User: The target is the Fe-S cluster assembly protein HesB from Pseudonocardiaceae.

Target sequence: MLVLTPAAVAVVNTLTTAQGWSEDAGLRISAADAPEEGRLQVELAPEPAAQDQVLADSGARVFLDPSAASTLDDKVLDADIDEQGAAHFVLGAQTNDNHTP

Starting nanobody: QVQLQESGGGLVQPGGSLRLSCAASGLTSSINAMGWFRQAPGKEREFVAMIYWFGGSTDYADSVKGRFTISRDNGKNTVYLQMDSLKPEDTAVYYCAAVDINYIPGPRPGAYDSWGQGTQVTVSS

The predicted pose of the binder on its target:
Amino acid sequence: MLVLTPAAVAVVNTLTTAQGWSEDAGLRISAADAPEEGRLQVELAPEPAAQDQVLADSGARVFLDPSAASTLDDKVLDADIDEQGAAHFVLGAQTNDNHTP
Amino acid sequence: QVQLQESGGGLVQPGGSLRLSCAASGLTSSINAMGWFRQAPGKEREFVAMIYWFGGSTDYADSVKGRFTISRDNGKNTVYLQMDSLKPEDTAVYYCAAVDINYIPGPRPGAYDSWGQGTQVTVSS
């Protein structure tokens, strides 16, 4: 299951609150362009899609489409906000070892 | 739009070293990560190395681990690829690539939004 750092929690909460949407809003991660290419898009969403996995951590909501949920299962989401106010999301491994002998 | 310009390619003997540079210009505030790919004649473009813009986390292809180091200038829009212990198998055109902040980078070329023109690296005795 994807894990959020405290920084990522804070960034998601900041972004969703700034939008002025309902408490259901969150960060959506999806394979919107081409699922077979494994490219993941990050965007704010007012609510999850019907098939999304929903994660909640300290008020931060993250929505993962089925492809993203599978890809991110062993990852950590980190984040920072730059001087222009843009959010940068970064993935790390919960471990570097994915069961290879 | 982000524009990328590689430099530093050339001819080097096996065991030698080269340092590639990639300068980014244009809308550089939108960069999430930068990386290097390479393409040998008749082969597909393959991942070499990547660095996240914030935090500086890196990743490398297994074939270059321990020999290549990706880095960036602090506060500048330039990344470097230090290539040590070069082998003939490293001969290729090396491309710089960048990922927009709306996307997460991956090991495939399709994950990258912007590309440089490439710089030739030839490792030959």

All structures and binding effects here are computed, not measured.

The first variant makes Ser29→Pro and Ile104→Val in the nanobody. Ser29 in CDR1 only grazes the target, while Ile104 in CDR3 rests against target Val42 and Leu91 and shares a backbone hydrogen bond with Leu40. What happens?

Expert: The pair is predicted to destabilize the complex greatly, so the starting design remains the incumbent, the best so far. No reliable pose emerges. Valine may be too short for that hydrophobic patch, or proline may distort CDR1.

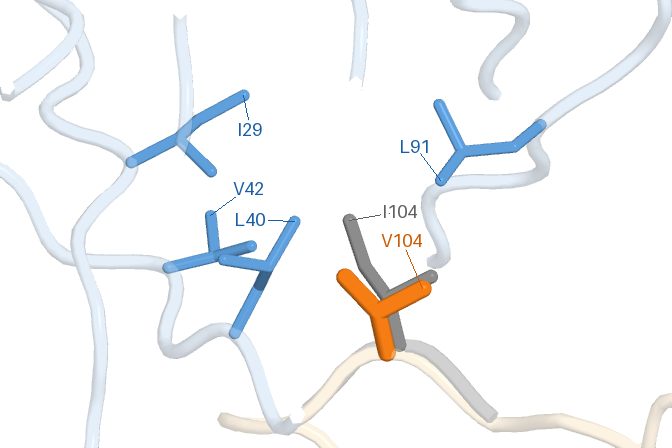
Ile104→Val, with the old side chain gray, the new one orange, and target Ile29, Leu40, Val42 and Leu91 blue. Throughout, dashed lines are the polar contacts of just the one model drawn; the text follows the consensus of the predictions, so the two can differ.

User: What about Ile104→Leu alone, at that same patch?

Expert: Predicted binding is improved, and this becomes the incumbent. Leu104 keeps the earlier contacts and also reaches target Ile29 and Phe89. Leucine matches isoleucine in size but branches farther from the backbone, which probably suits the pocket's shape.

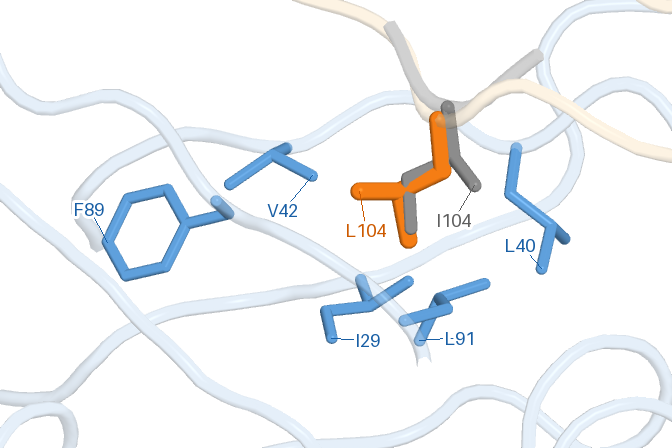
Ile104→Leu among target Ile29, Leu40, Val42, Phe89 and Leu91.

User: Next are Phe54→Leu and Gly55→Leu in CDR2. Phe54 lies against target Asp82 and His88, and Gly55 has no lasting contact.

Expert: This variant is predicted to bind more tightly, and both substitutions are kept. Leu54 adds target Asp80 and Ile81 to the old contacts, while Leu55 covers Asp78, Ala79, Asp80 and Val90. Burying more of these strands plausibly helps, though neither leucine can be credited separately.

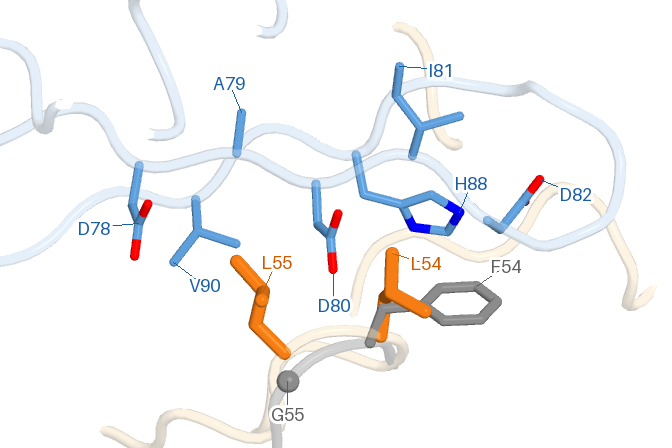
Phe54→Leu and Gly55→Leu beside target Asp78 through Asp82, His88 and Val90.

User: How do Tyr52→Gly and Tyr103→Leu fare? Tyr52 touches target Val90 and hydrogen-bonds to the Leu91 backbone, and Tyr103 leans on target Ala32, Arg39 and Gln41.

Expert: Predicted binding is reduced, so the incumbent stays. Gly52 hardly reaches Val90, and Leu103 loses Ala32. Binder Asp113 gives up its salt bridge to target Arg39, which instead bonds to the backbone of binder Gly110 and Tyr112. The new bonds apparently cannot make up for the lost rings and salt bridge.

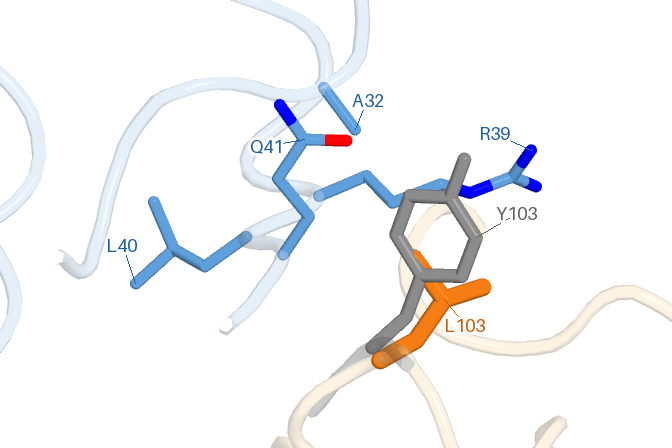
Tyr103→Leu near target Ala32, Arg39, Leu40 and Gln41.

User: And Leu55→Tyr, where leucine covers target Asp78, Ala79, Asp80 and Val90?

Expert: It is predicted to bind more weakly, and Leu55 is retained. Tyrosine touches the same residues and adds a hydrogen bond to the Ala79 backbone, so the contacts do not explain the decline.

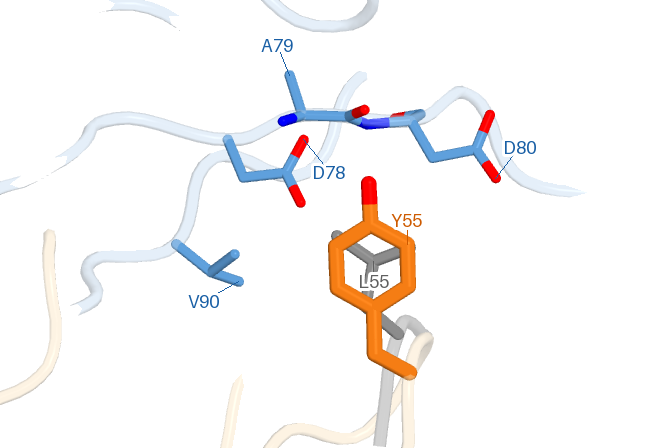
Leu55→Tyr against target Asp78, Ala79, Asp80 and Val90.

User: Consider Leu104→Glu with Arg108→Val. Leu104 sits in the hydrophobic pocket, and Arg108 just brushes target Glu36.

Expert: Predicted binding is sharply reduced, and neither is kept. The model finds no dependable pose. The likeliest cause is the cost of burying a carboxylate among nonpolar side chains, although Val108 may contribute.

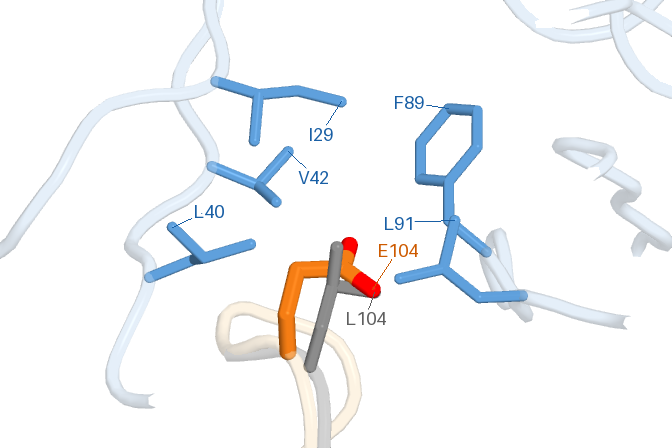
Leu104→Glu among target Ile29, Leu40, Val42, Phe89 and Leu91.

User: What of Ile31→Leu with Leu55→Glu? In the incumbent, binder Ile31 skims target His88, and Leu55 lies over target Asp78 through Asp80 and Val90.

Expert: Together they are predicted to destabilize the complex, so both are dropped. Leu31 remains marginal, while Glu55 holds no consistent contact. Repulsion from target Asp78 and Asp80 is a reasonable explanation.

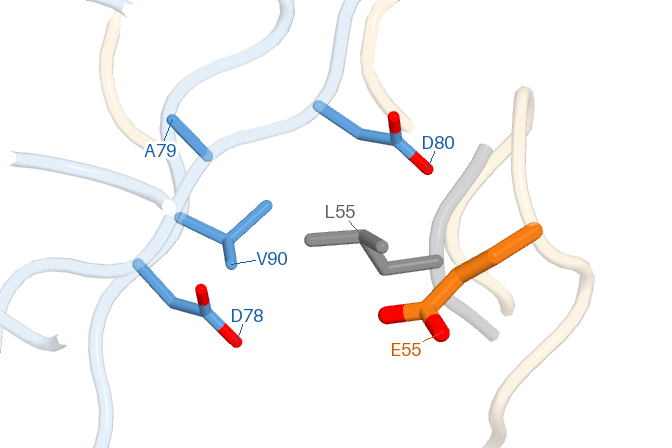
Leu55→Glu beside target Asp78, Ala79, Asp80 and Val90.

User: Now Tyr52→Arg and Gly110→Pro. Tyr52 meets target Val90 and the Leu91 backbone, while Gly110 lightly touches target Glu37 and Arg39.

Expert: The pair is predicted to stabilize the complex and joins the incumbent. Both new residues reproduce the old contacts, and binder Pro105 now rests on Val90. Arginine may complement this acidic target, and proline may stiffen CDR3, but the contacts establish neither explanation.

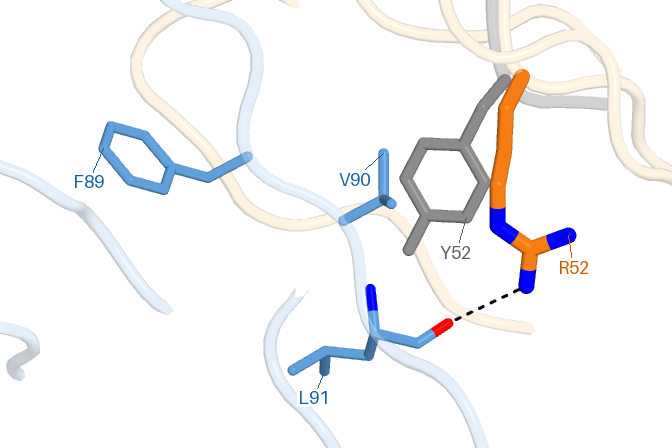
Tyr52→Arg next to target Phe89, Val90 and Leu91.

User: What does Pro107→Arg do? This CDR3 proline has no regular contact with the target.

Expert: The variant is predicted to bind far more weakly and is set aside. There is no trustworthy pose to explain why. Perhaps proline supports the loop's shape, and nothing in this variant compensates for its removal.

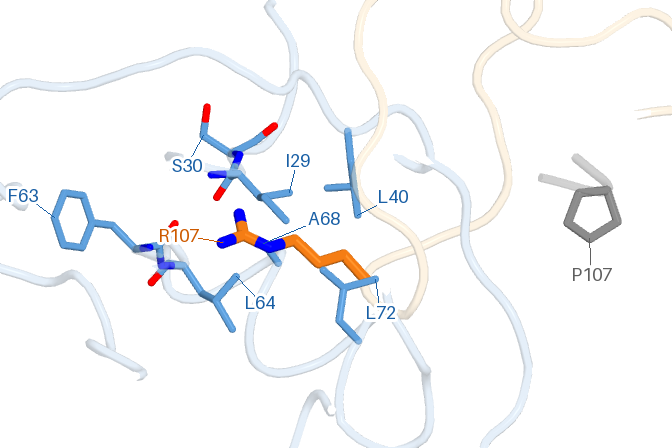
Pro107→Arg laid onto the earlier design's pose, near target Ile29, Leu40, Phe63 and Leu72.

User: Suppose Pro107→Arg comes with Leu104→Ile, replacing the leucine that touches target Ile29, Leu40, Val42, Phe89 and Leu91.

Expert: Again predicted binding is greatly reduced, and the incumbent stands. No reliable pose appears. Isoleucine is already the less favored residue in the pocket, but Arg107 alone produces a large drop, so isoleucine's share is unclear.

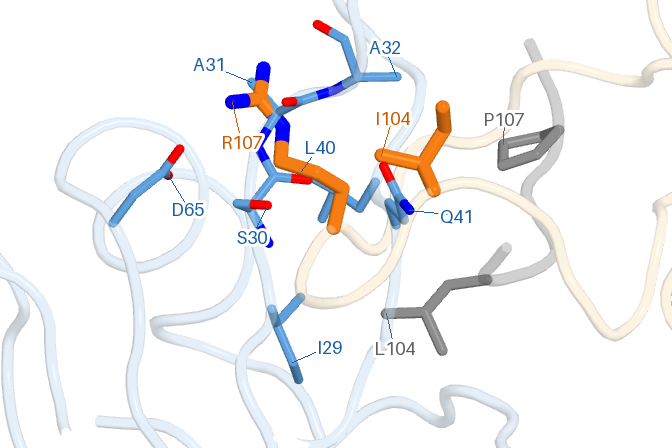
Leu104→Ile and Pro107→Arg laid onto the earlier design's pose, near target Ile29 through Ala32, Leu40 and Gln41.

User: And Gly106→Met together with Pro107→Arg? Neither old residue touches the target consistently.

Expert: This combination is predicted to bind more tightly, and both are carried forward. Met106 lies against target Arg39, Leu40, Leu91 and Pro101. Arg107 touches and hydrogen-bonds to target Thr100 and pairs with the Pro101 backbone, while binder Leu104 gains target Leu72. Methionine thus reverses the predicted effect of arginine alone, possibly by anchoring the loop where Arg107 can reach the target's tail. Whether Met106 would help by itself is unknown.

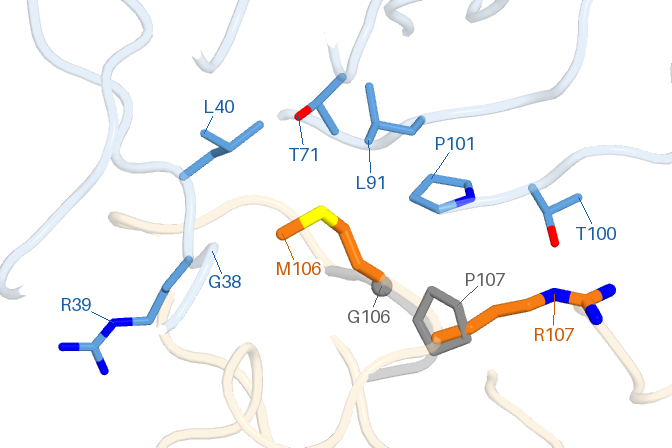
Gly106→Met and Pro107→Arg with target Arg39, Leu40, Leu91, Thr100 and Pro101.

User: Next come Leu54→Tyr and Arg107→Ser. Leu54 contacts target Asp80, Ile81, Asp82 and His88, and Arg107 holds target Thr100 and Pro101.

Expert: They are predicted to destabilize the complex substantially, leaving the incumbent in place. Tyr54 keeps leucine's partners, but Ser107 lets go of the tail, and binder Leu104 loses target Leu72. That suggests the serine is costly, without clearing the tyrosine.

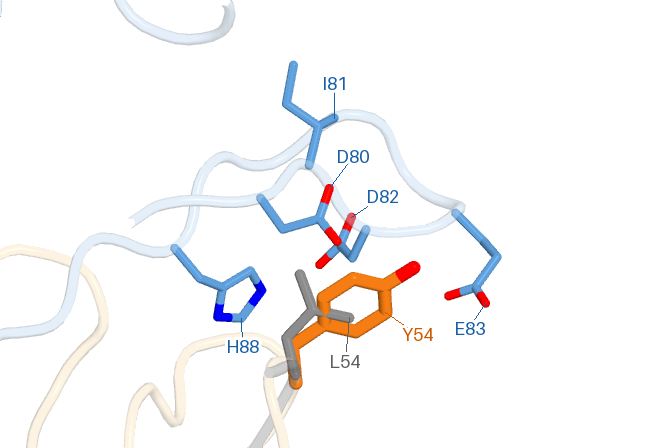
Leu54→Tyr beside target Asp80 through Glu83 and His88.

User: What about Asn32→Asp in CDR1? The asparagine hydrogen-bonds to the backbone of target Phe89.

Expert: Predicted binding is severely reduced, so Asn32 stays. The variant cannot be placed with confidence. Aspartate has nearly the same shape, but its side chain cannot donate a hydrogen bond and brings negative charge to an acidic target. Either could account for the loss.

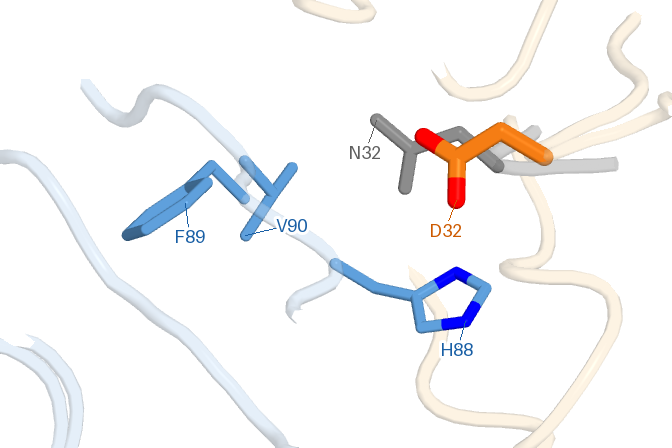
Asn32→Asp near target His88, Phe89 and Val90.

User: How about Leu54→Asn and Pro105→Phe? Leu54 spans target Asp80 through Asp82 and His88, and Pro105 sits on target Val90.

Expert: This variant is predicted to bind much more weakly and is not adopted. Asn54 hydrogen-bonds to Asp80 but loses Ile81, and Phe105 merely grazes target Leu91. Binder Leu55 also slips off target Asp78 and Ala79, and binder Leu104 off target Leu72. Looser packing in both loops seems to outweigh the polar gains.

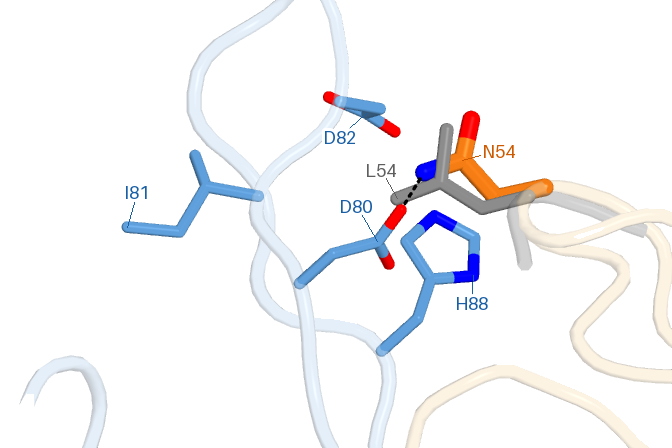
Leu54→Asn with target Asp80, Ile81, Asp82 and His88.

User: Another variant has Leu54→Thr, on that same patch, and Arg107→Tyr, where arginine grips target Thr100 and Pro101. What follows?

Expert: Predicted binding is reduced, and the incumbent holds. Thr54 and binder Asn32 gain hydrogen bonds to target His88, but Thr54 misses Ile81. Tyr107 finds no stable partner, and binder Leu104 again loses target Leu72. Releasing the tail may matter, though the substitutions cannot be separated.

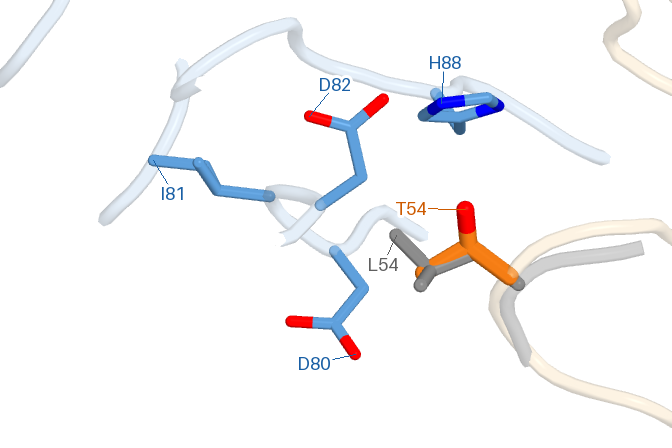
Leu54→Thr with target Asp80, Ile81, Asp82 and His88.

User: And Ile31→His with Tyr103→Gln? Ile31 scarcely meets target His88, while Tyr103 lies along target Arg39 and Gln41.

Expert: The pair is predicted to destabilize the complex markedly, so neither is kept. His31 stays peripheral, and Gln103 retains Gln41 but loses Arg39. Binder Leu55 and Leu104 lose target Ala79 and Leu72, respectively. The tyrosine ring may give Arg39 a broad surface that glutamine lacks, although histidine could also play a part.

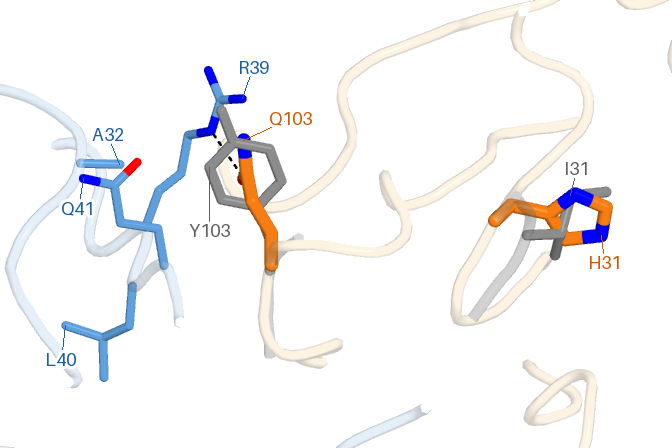
Tyr103→Gln and Ile31→His, with target Ala32, Arg39, Leu40 and Gln41.

User: Which design is best overall?

Expert: It is the incumbent carrying Tyr52→Arg, Phe54→Leu, Gly55→Leu, Ile104→Leu, Gly106→Met, Pro107→Arg and Gly110→Pro. It is predicted to bind far more tightly than the starting nanobody, and its interface is modelled with confidence.

Final sequence: QVQLQESGGGLVQPGGSLRLSCAASGLTSSINAMGWFRQAPGKEREFVAMIRWLLGSTDYADSVKGRFTISRDNGKNTVYLQMDSLKPEDTAVYYCAAVDINYLPMRRPPAYDSWGQGTQVTVSS

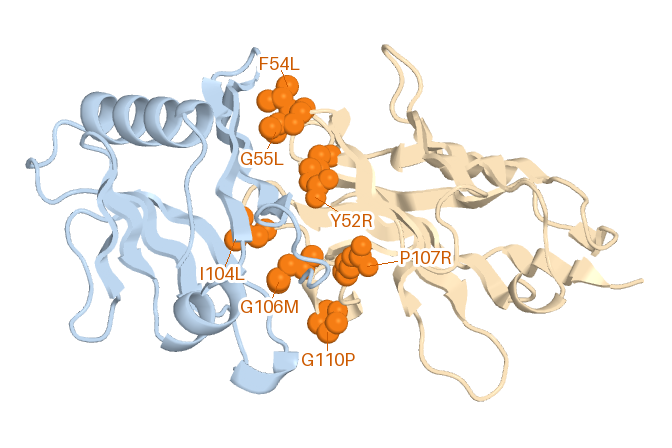
The whole final complex, with the target pale blue, the binder pale orange and side chains that differ from the start as orange spheres.

User: What does this target want from a binder?

Expert: The predictions favor a CDR3 whose backbone, at Asn102 and Leu104, pairs with target Val42 and Leu40, with leucine at 104 filling the hydrophobic pocket. Binder Tyr103 and Asp113 engage target Arg39 with a ring and a negative charge. Met106 and Arg107 are favored as a pair that reaches the target's tail.

Along the target strands from Asp78 to Leu91, the predictions favor leucines at binder positions 54 and 55, a neutral hydrogen-bond donor at 32, and a long side chain at 52 that reaches the target's Leu91 backbone. Arg52 is supported only in combination with Pro110.

They argue against Asp32, Tyr55, and Arg107 without Met106. Paired substitutions also caution, less directly, against glutamate at 55 or 104, valine at 104, small polar residues at 54, and replacing Tyr103 or Pro105. Overall, the predictions favor well-fitted nonpolar packing, and an extra hydrogen bond does not reliably improve on it.